Designing an antibody against a Mycobacterium phage deoxycytidylate deaminase

This site on the phage's deoxycytidylate deaminase poses a mixed chemical problem. Hydrophobic side chains on its helices and a short strand lie among acidic and basic ones, so a binder has to cover greasy surface without stranding the neighbouring charges. The structures and outcomes here are all computer predictions, with nothing measured in a lab.

Target: MSRPDWDEYFLGIATAAAQRSDCERSKVGAVVVKDRRVRGTGYNGAPAGAAGCSTCPRRLSGAVPGVSDYSSGATRCVAVHAEANALLYCDREDLIGATLYVTREPCYACSNLIAASGIERVVYPKES

Starting antibody Fv: VH: EVQLVQSGAEVKKPGESLKISCKGSGYFFNIYSIGWVRQMPGKGLEWMGIIRLLRSKIRYSPSFQGQVTISADKSISTAYLQWSSLKASDTAMYYCARESLLVRSPDAFPYWGQGTLVTVSS VL: QSVLTQPPSVSGAPGQRVTISCTGSSSNIGGDNSVHWYQQLPGTAPKLLIYGDDDRPSGVPDRFSGSKSGTSASLAITGLQSEDEADYYCQSYDDSSKVLVFGGGTKLTVL

Computed backbone of the complex, before any changes:
């Protein structure tokens, strides 16, 4: 078997990070990479000190994954997104010019954070 | 649904300036790149350049460096291609296209505008 | 001349298999650069058909397939249909000139 290219390799690391997510509906992982080195990782989860996924308005509302609005109203998800967590716990200097690997396309709110962070490139997998 | 809608056809005289637009919708404009492709009548596709919106970095094909200006206005999700002085040889169809962020897809363009026909004649 | 060379035309009858070649060099296809393929139906914008040498976007039938070997790539179309009549372009990155390049295009005629 041929070895994966760098993008495939780092997306594999983001996939591994997603396995730490306690979200019962969707497990998302993200990694920040610069100079071929991981600088930060993240997965989606409830904010520190908040109740877990079982009390999430989105779960309780019956929202449809990938269809219902994640960021507002009765269908909102209270979990901190993987890409946001990866950015939050990464040094500012490591963000500038870095590539963000995410296990799904970033949502609108996270896209704004990414645009403000100095990230140069985003990569995500084909949906299966 | 991802859409790229380009400005309408233009008929111009040599020496005139022109700015054509490409407005993106149905996706998060600022994390993607917009490339520009020329197709002269009856000819193939030519890559002109690209703007990477995340950090507003622009790269031109050497054949087009200094001949056109690529820019964008992120607040209205619009990319631009601009000439300061058109030539008859600029007569062509101009496409904008959105670069893919999928793994294994660097430099691929999965979404295209409808094209803007520019005719330059005296 | 195009950096990536394609035959100007190919033809086939309905139901047959055709291939379209894309020949480059060590500075592009041979330099570990991906090959992408586009279909351009008459009067329309190009459509991405194959990316990353051999992957299909959603909605592209599996009778379209791509491959790469050495400095060349190939697009194969099986079960040829009249709606496949179009121009086909390969694309890669050229390391030496640091630009994206398209092949010269191949007109496919369905007999």
């Amino acid at each position: 078997m041929s070895r994966p290219d760098w993008d495939e390799y780092f997306l594999g690391i983001a996939t591994a990070a997603a396995q730490r997510s306690d979200c019962e509906r969707s497990k998302v992982g993200a990694v920040v990479v610069k100079d071929r080195r991981v600088r930060g990782t993240g997965y989606n989860g409830a904010p520190a000190g908040a109740a877990g996924c079982s009390t999430c308005p989105r779960r309780l509302s019956g929202a449809v994954p990938g269809v219902s609005d994640y960021s507002s109203g009765a269908t909102r998800c209270v979990a901190v997104h993987a890409e946001a967590n990866a950015l939050l716990y990464c040094d500012r200097e490591d963000l500038i010019g870095a590539t963000l690997y995410v296990t799904r396309e970033p949502c609108y709110a996270c896209s704004n954070l990414i645009a403000a962070s100095g990230i140069e490139r985003v990569v995500y997998p084909k949906e299966s | 649904e991802v859409q790229l809608v380009q400005s309408g056809a233009e008929v111009k005289k040599p020496g005139e300036s022109l700015k054509i637009s490409c407005k993106g919708s149905g996706y998060f404009f600022n994390i993607y790149s917009i490339g520009w492709v020329r197709q002269m009548p009856g000819k193939g596709l030519e890559w002109m350049g690209i703007i990477r919106l995340l950090r507003s970095k622009i790269r031109y094909s050497p054949s087009f460096q200094g001949q056109v200006t690529i820019s964008a206005d992120k607040s209205i999700s619009t990319a631009y291609l601009q000439w300061s002085s058109l030539k008859a040889s600029d007569t062509a169809m101009y496409y904008c296209a959105r670069e893919s962020l999928l793994v294994r897809s660097p430099d691929a363009f999965p979404y295209w505008g409808q094209g803007t026909l520019v005719t330059v004649s005296s | 001349q195009s950096v990536l060379t394609q035959p100007p035309s190919v033809s086939g009858a309905p139901g047959q298999r055709v291939t379209i070649s894309c020949t480059g060099s060590s500075s592009n296809i041979g330099g570990d650069n991906s090959v992408h393929w586009y279909q351009q139906l008459p009067g329309t914008a190009p459509k991405l058909l194959i990316y990353g040498d051999d992957d299909r976007p959603s909605g592209v039938p599996d009778r379209f397939s791509g491959s790469k070997s050495g400095t060349s790539a190939s697009l194969a179309i099986t079960g040829l249909q009249s709606e496949d009549e179009a121009d086909y372009y390969c694309q890669s990155y050229d390391d030496s000139s640091k630009v994206l390049v398209f092949g010269g295009g191949t007109k496919l005629t369905v007999l």

Binder residues are marked HC (heavy chain) or LC (light chain), and unmarked residues belong to the target. Numbering is sequential along each chain rather than by an antibody scheme. Each trial modifies the reference, the best design so far, beginning with the starting Fv.

1. HC Tyr32Val/Val103Ile. HC Tyr32, in CDR-H1, hydrogen bonds to Glu105 and Tyr124. HC Val103, in CDR-H3, nestles against Asp7, Glu8, Leu11 and Val123 and pairs its backbone with that of Tyr124. Carrying these mutations, the modelled complex appears far less stable than the reference. No reliable binding geometry emerges. Losing the tyrosine hydroxyl could be responsible, as could crowding by the larger isoleucine.

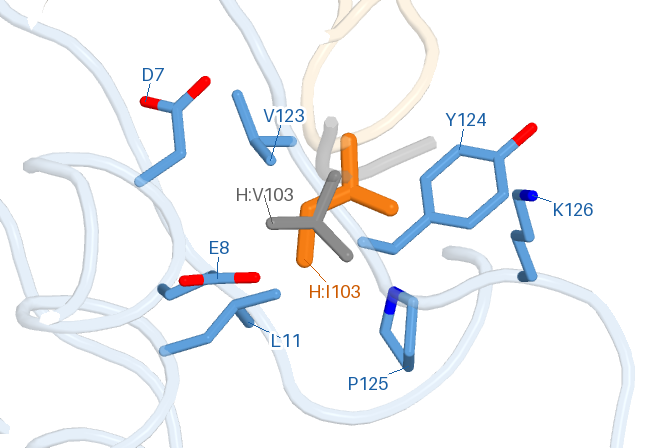
HC Val103Ile near Asp7, Glu8, Leu11 and Val123, with the old side chain gray, the new one orange and target residues blue. In every panel, a dashed line is a polar contact in that particular model; the discussion ignores those that don't recur across predictions.

2. HC Leu101Asp/Val103Met. Both original residues hydrogen bond to the Tyr124 backbone, with HC Leu101 lying against Val122 and Tyr124 and HC Val103 reaching Leu11. If we introduce the pair, we see much looser predicted binding. The antibody cannot be placed with confidence. Plausibly, aspartate is costly to bury, or methionine is too long for the valine's niche.

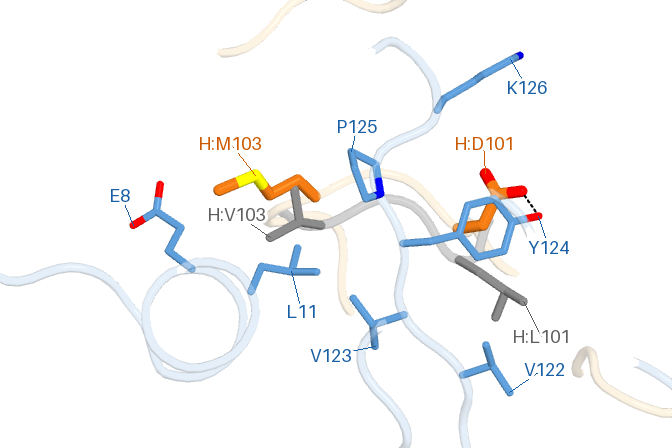
HC Leu101Asp/Val103Met with Glu8, Leu11, Val122 and Tyr124.

3. HC Tyr32Arg/Val103Trp/Arg104Leu. These replace the tyrosine bonded to Glu105 and Tyr124, the valine beside Leu11, and an arginine salt-bridged to Glu8. The variant's computed affinity is far lower than that of the reference. Its contacts are too uncertain to read, but tryptophan adds considerable bulk and leucine cannot pair with an acid.

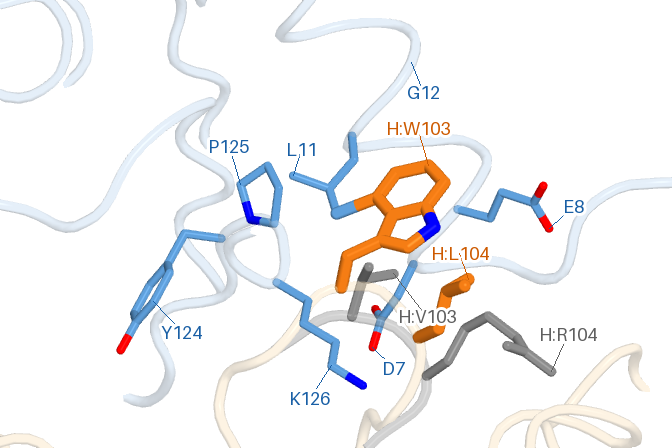
HC Val103Trp/Arg104Leu with Asp7, Glu8, Leu11 and Gly12.

4. HC Leu101Asn/Pro106Arg. HC Leu101 rests on Val122 and Tyr124, while HC Pro106, further along CDR-H3, has no consistent contact. On evaluation, this binder is predicted to bind slightly more strongly, and it becomes the reference. Asparagine keeps the packing and backbone bond, suggesting that this position need not be hydrophobic. The new arginine lies against Arg121 despite their like charges. Elsewhere, HC Arg55 gains Gly97 and HC Phe28 leaves the target's Pro106. Neither mutation can be credited alone.

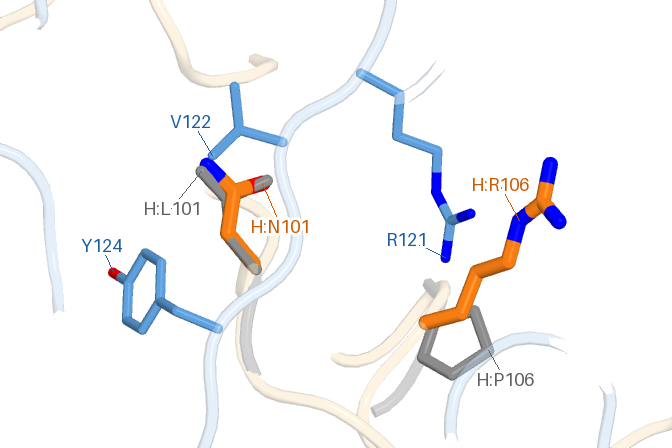
HC Leu101Asn/Pro106Arg with Arg121, Val122 and Tyr124.

5. HC Arg52Lys/Arg106Pro. HC Arg52, in CDR-H2, has no regular partner here, and HC Arg106 touches Arg121. With both mutations, the modelled complex appears about as stable as the reference, which stays. Lysine finds no partner, proline only grazes Arg121, and HC Arg55 loses Gly97. The contact between the arginines therefore seems to be worth little.

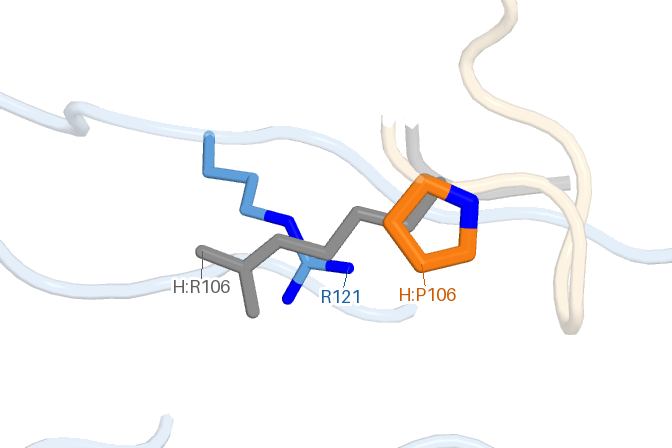
HC Arg106Pro beside Arg121.

6. HC Ile31Thr/Val103Phe. HC Ile31, in CDR-H1, touches Ser111, and HC Val103 sits between the Leu11 helix and the Val123 strand. Introduce these, and predicted binding becomes much looser. No dependable arrangement is found. An aromatic ring may overfill the valine's space, although the more polar threonine could also contribute.

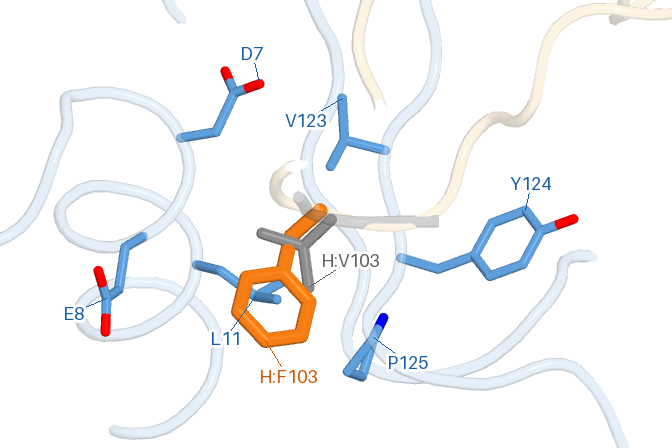
HC Val103Phe with Asp7, Glu8, Leu11 and Val123.

7. HC Tyr27Val/Leu102Ile. HC Tyr27, in CDR-H1, makes no lasting contact, while HC Leu102 leans on Tyr124. Expected affinity is similar to that of the reference, so neither mutation is kept. Valine brushes Glu105, and isoleucine holds Tyr124 while reaching Lys126. Exchanging leucine for its isomer probably preserves the hydrophobic cover on the ring.

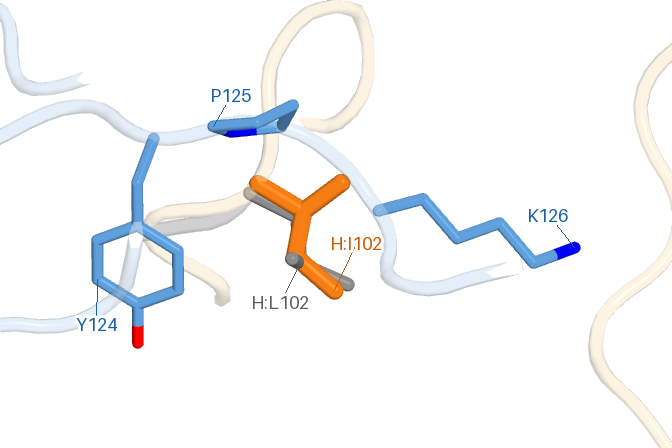
HC Leu102Ile with Tyr124, Pro125 and Lys126.

8. HC Tyr27Arg/Arg106Asp. The tyrosine has no steady partner, and HC Arg106 adjoins Arg121. Once evaluated, this binder is predicted to bind more weakly than the reference. The new arginine touches Tyr108, and aspartate forms a salt bridge with Arg121 but also approaches the acidic Asp7. Meanwhile, HC Phe28 loses Ser111, HC Tyr32 its bond to Tyr124, and HC Arg55 its bridge to Glu120. Those losses may outweigh the new ion pair.

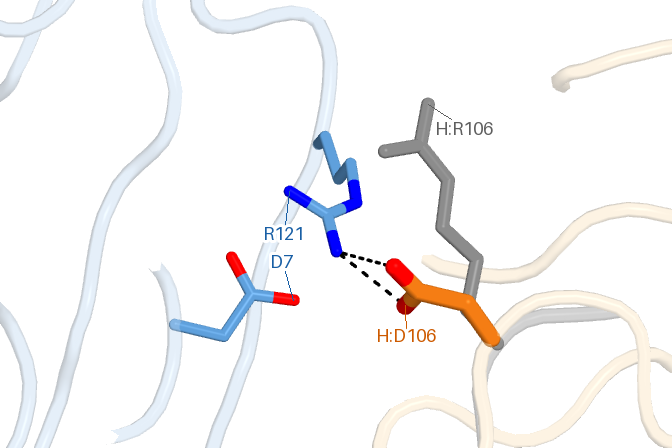
HC Arg106Asp with Asp7 and Arg121.

9. HC Arg106Glu with LC Pro57Ala. HC Arg106 contacts Arg121, whereas LC Pro57, in CDR-L2, has no consistent contact. Carrying both, the modelled complex appears about as stable as the reference, which is retained. Glutamate bridges to Arg121 while sitting near Asp7, and alanine stays unengaged. HC Arg55 gives up its Glu120 bridge and bonds to the Gly118 backbone, so gains and losses may cancel.

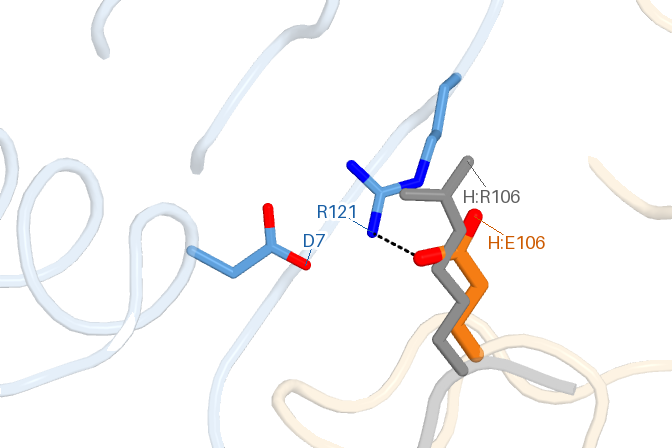
HC Arg106Glu with Asp7 and Arg121.

10. LC Asp32Gly/Ser34Tyr. Neither of the original CDR-L1 residues regularly touches the target. If we introduce the mutations, we see tighter predicted binding, and this design becomes the reference. Tyrosine packs against Asp5 and hydrogen bonds to it, while glycine remains out of contact. The longer side chain likely spans a gap that serine cannot, though removing a negative charge near an acidic surface may help too.

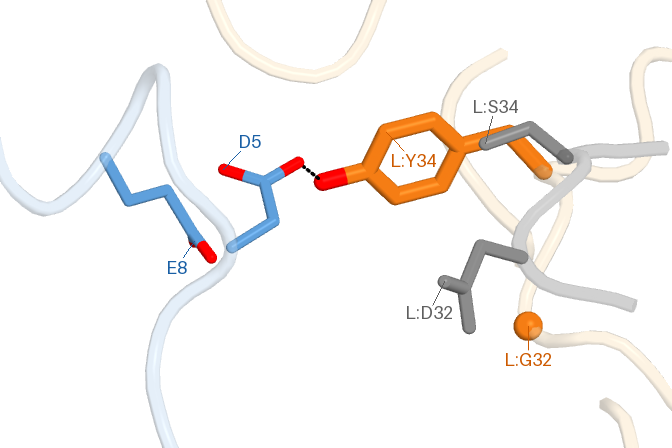
LC Asp32Gly/Ser34Tyr with Asp5 and Glu8.

11. HC Arg52Tyr/Arg104His with LC Arg56Asp. In the current reference, HC Arg52 bridges to Glu120, HC Arg104 bridges to Glu8, and LC Arg56 makes a backbone hydrogen bond to Lys126. The variant's computed affinity is lower. Tyrosine finds no partner, histidine offers Glu8 a hydrogen bond in place of the salt bridge, and aspartate keeps the backbone bond. HC Val103 also slips from Val123 and Pro125. Stripping positive charge from beside the target's acids is a plausible cause.

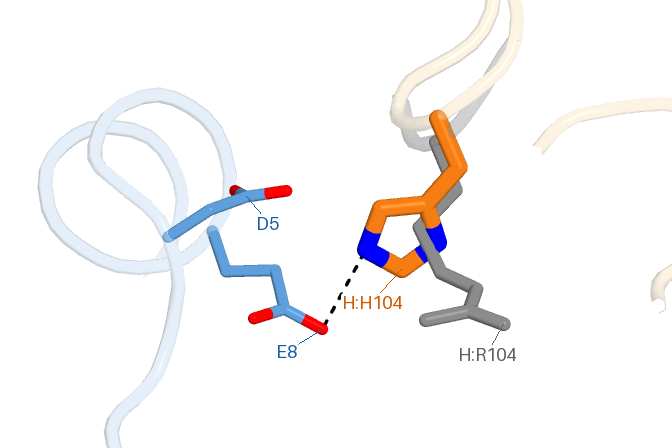
HC Arg104His with Asp5 and Glu8.

12. HC Leu54Trp/Val103Gln. HC Leu54, in CDR-H2, sits among Ile114, Ala115, Ile119, Glu120 and Arg121, and HC Val103 fills its niche, which now includes Pro125. On evaluation, this binder is predicted to bind far more weakly than the reference. There is no trustworthy geometry to inspect. Tryptophan may be too large for the leucine's patch, or glutamine too long and polar beside Leu11.

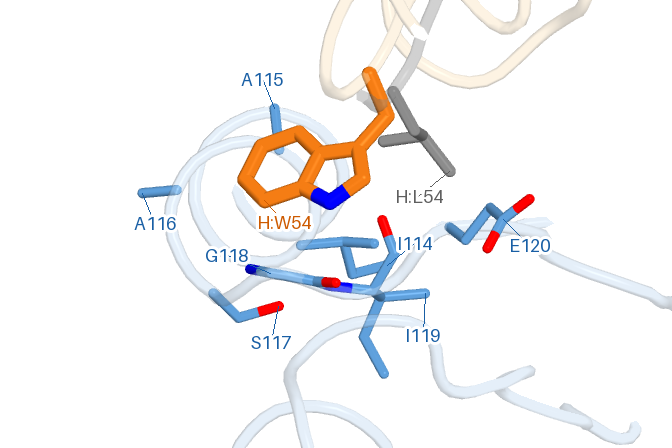
HC Leu54Trp with Ile114, Ala115, Ile119 and Glu120.

13. HC Lys57His/Leu102Met/Val103Leu. HC Lys57, in CDR-H2, bridges to Glu120, HC Leu102 covers Tyr124, and HC Val103 touches both helix and strand. With these mutations, the modelled complex appears less stable than the reference. Histidine loses Glu120, while methionine keeps Tyr124 and adds Lys126. The new leucine retains the helix contacts and backbone bond but loses Val123 and Pro125. The missing salt bridge and the altered fit are both likely contributors.

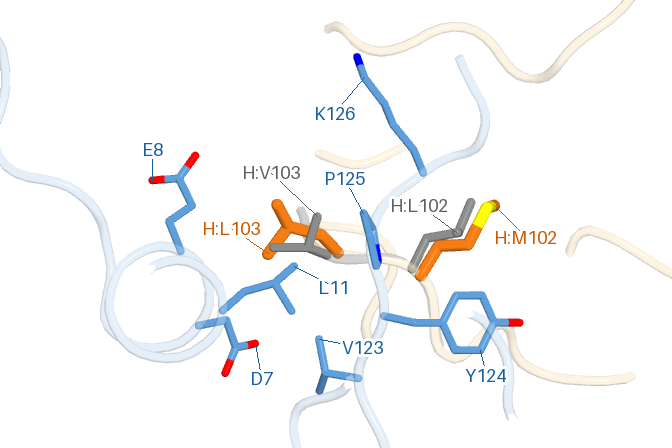
HC Leu102Met/Val103Leu with Leu11, Val123, Tyr124 and Lys126.

14. HC Asn30Pro/Arg52Gly with LC Pro57Ala. HC Asn30, in CDR-H1, skims Ala115, HC Arg52 bridges to Glu120 close to Arg121, and LC Pro57 is unengaged. Introducing all three gives slightly tighter predicted binding, and they are carried forward. The new proline likewise skims Ala115, and neither glycine nor alanine holds the target. Relief of repulsion from Arg121 might offset the lost bridge, but the contacts do not really explain the gain.

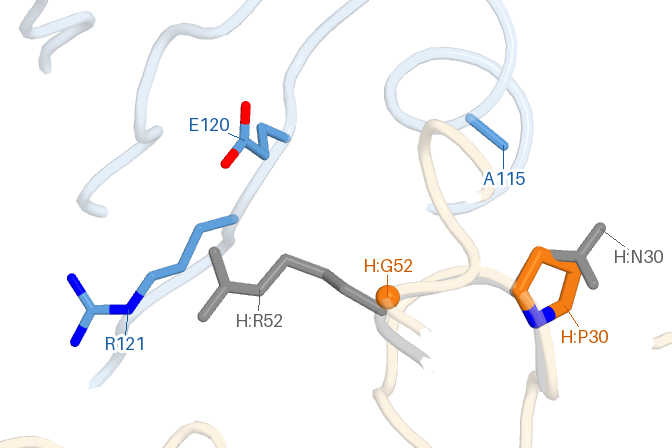
HC Asn30Pro/Arg52Gly with Ala115, Glu120 and Arg121.

The best design overall comes from trial 14 and is predicted to bind far better than the starting Fv. It carries HC Asn30Pro/Arg52Gly/Leu101Asn/Pro106Arg and LC Asp32Gly/Ser34Tyr/Pro57Ala.

Final sequence: VH: EVQLVQSGAEVKKPGESLKISCKGSGYFFPIYSIGWVRQMPGKGLEWMGIIGLLRSKIRYSPSFQGQVTISADKSISTAYLQWSSLKASDTAMYYCARESNLVRSRDAFPYWGQGTLVTVSS VL: QSVLTQPPSVSGAPGQRVTISCTGSSSNIGGGNYVHWYQQLPGTAPKLLIYGDDDRASGVPDRFSGSKSGTSASLAITGLQSEDEADYYCQSYDDSSKVLVFGGGTKLTVL

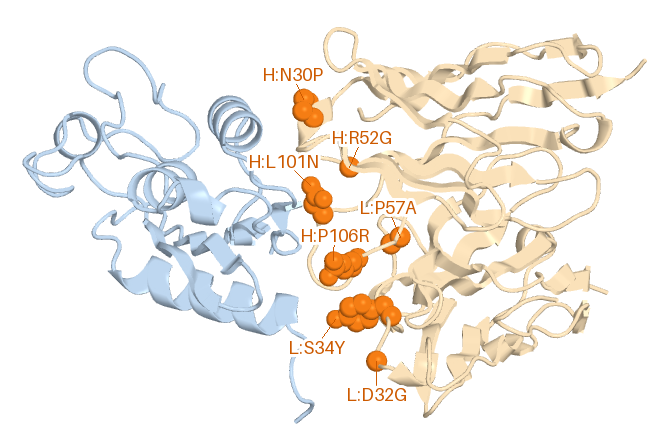
The whole final complex, with the target pale blue, the binder pale orange and side chains that differ from the start as orange spheres.

The predictions favor a CDR-H3 that pairs its backbone with Tyr124 through HC positions 101 and 103. That means leucine or neutral asparagine at HC 101, leucine or isoleucine at HC 102, and compact valine at HC 103. Every design replacing that valine fares worse, although each also carries other mutations.

Around this core, they favor hydrophobic HC Leu54 against Ile114 and Ile119, HC Phe28 and HC Ile31 along the Ser111 helix, and HC Tyr32 hydrogen bonding to Tyr124. The target's acids are best met by positive side chains, with HC Arg104 at Glu8 and HC Arg55 and HC Lys57 at Glu120, and by LC Tyr34, alongside LC Gly32, reaching Asp5. HC 52 and HC 106 look more forgiving.

The predictions argue against extra bulk at HC 103 or HC 54, an acid at HC 101, and giving up HC Tyr32, HC Lys57 or HC Arg104, though none of these changes is tested alone. Nor do they reward adding a salt bridge to Arg121, since both designs that gain one also put an acid near Asp7 and lose a bridge to Glu120.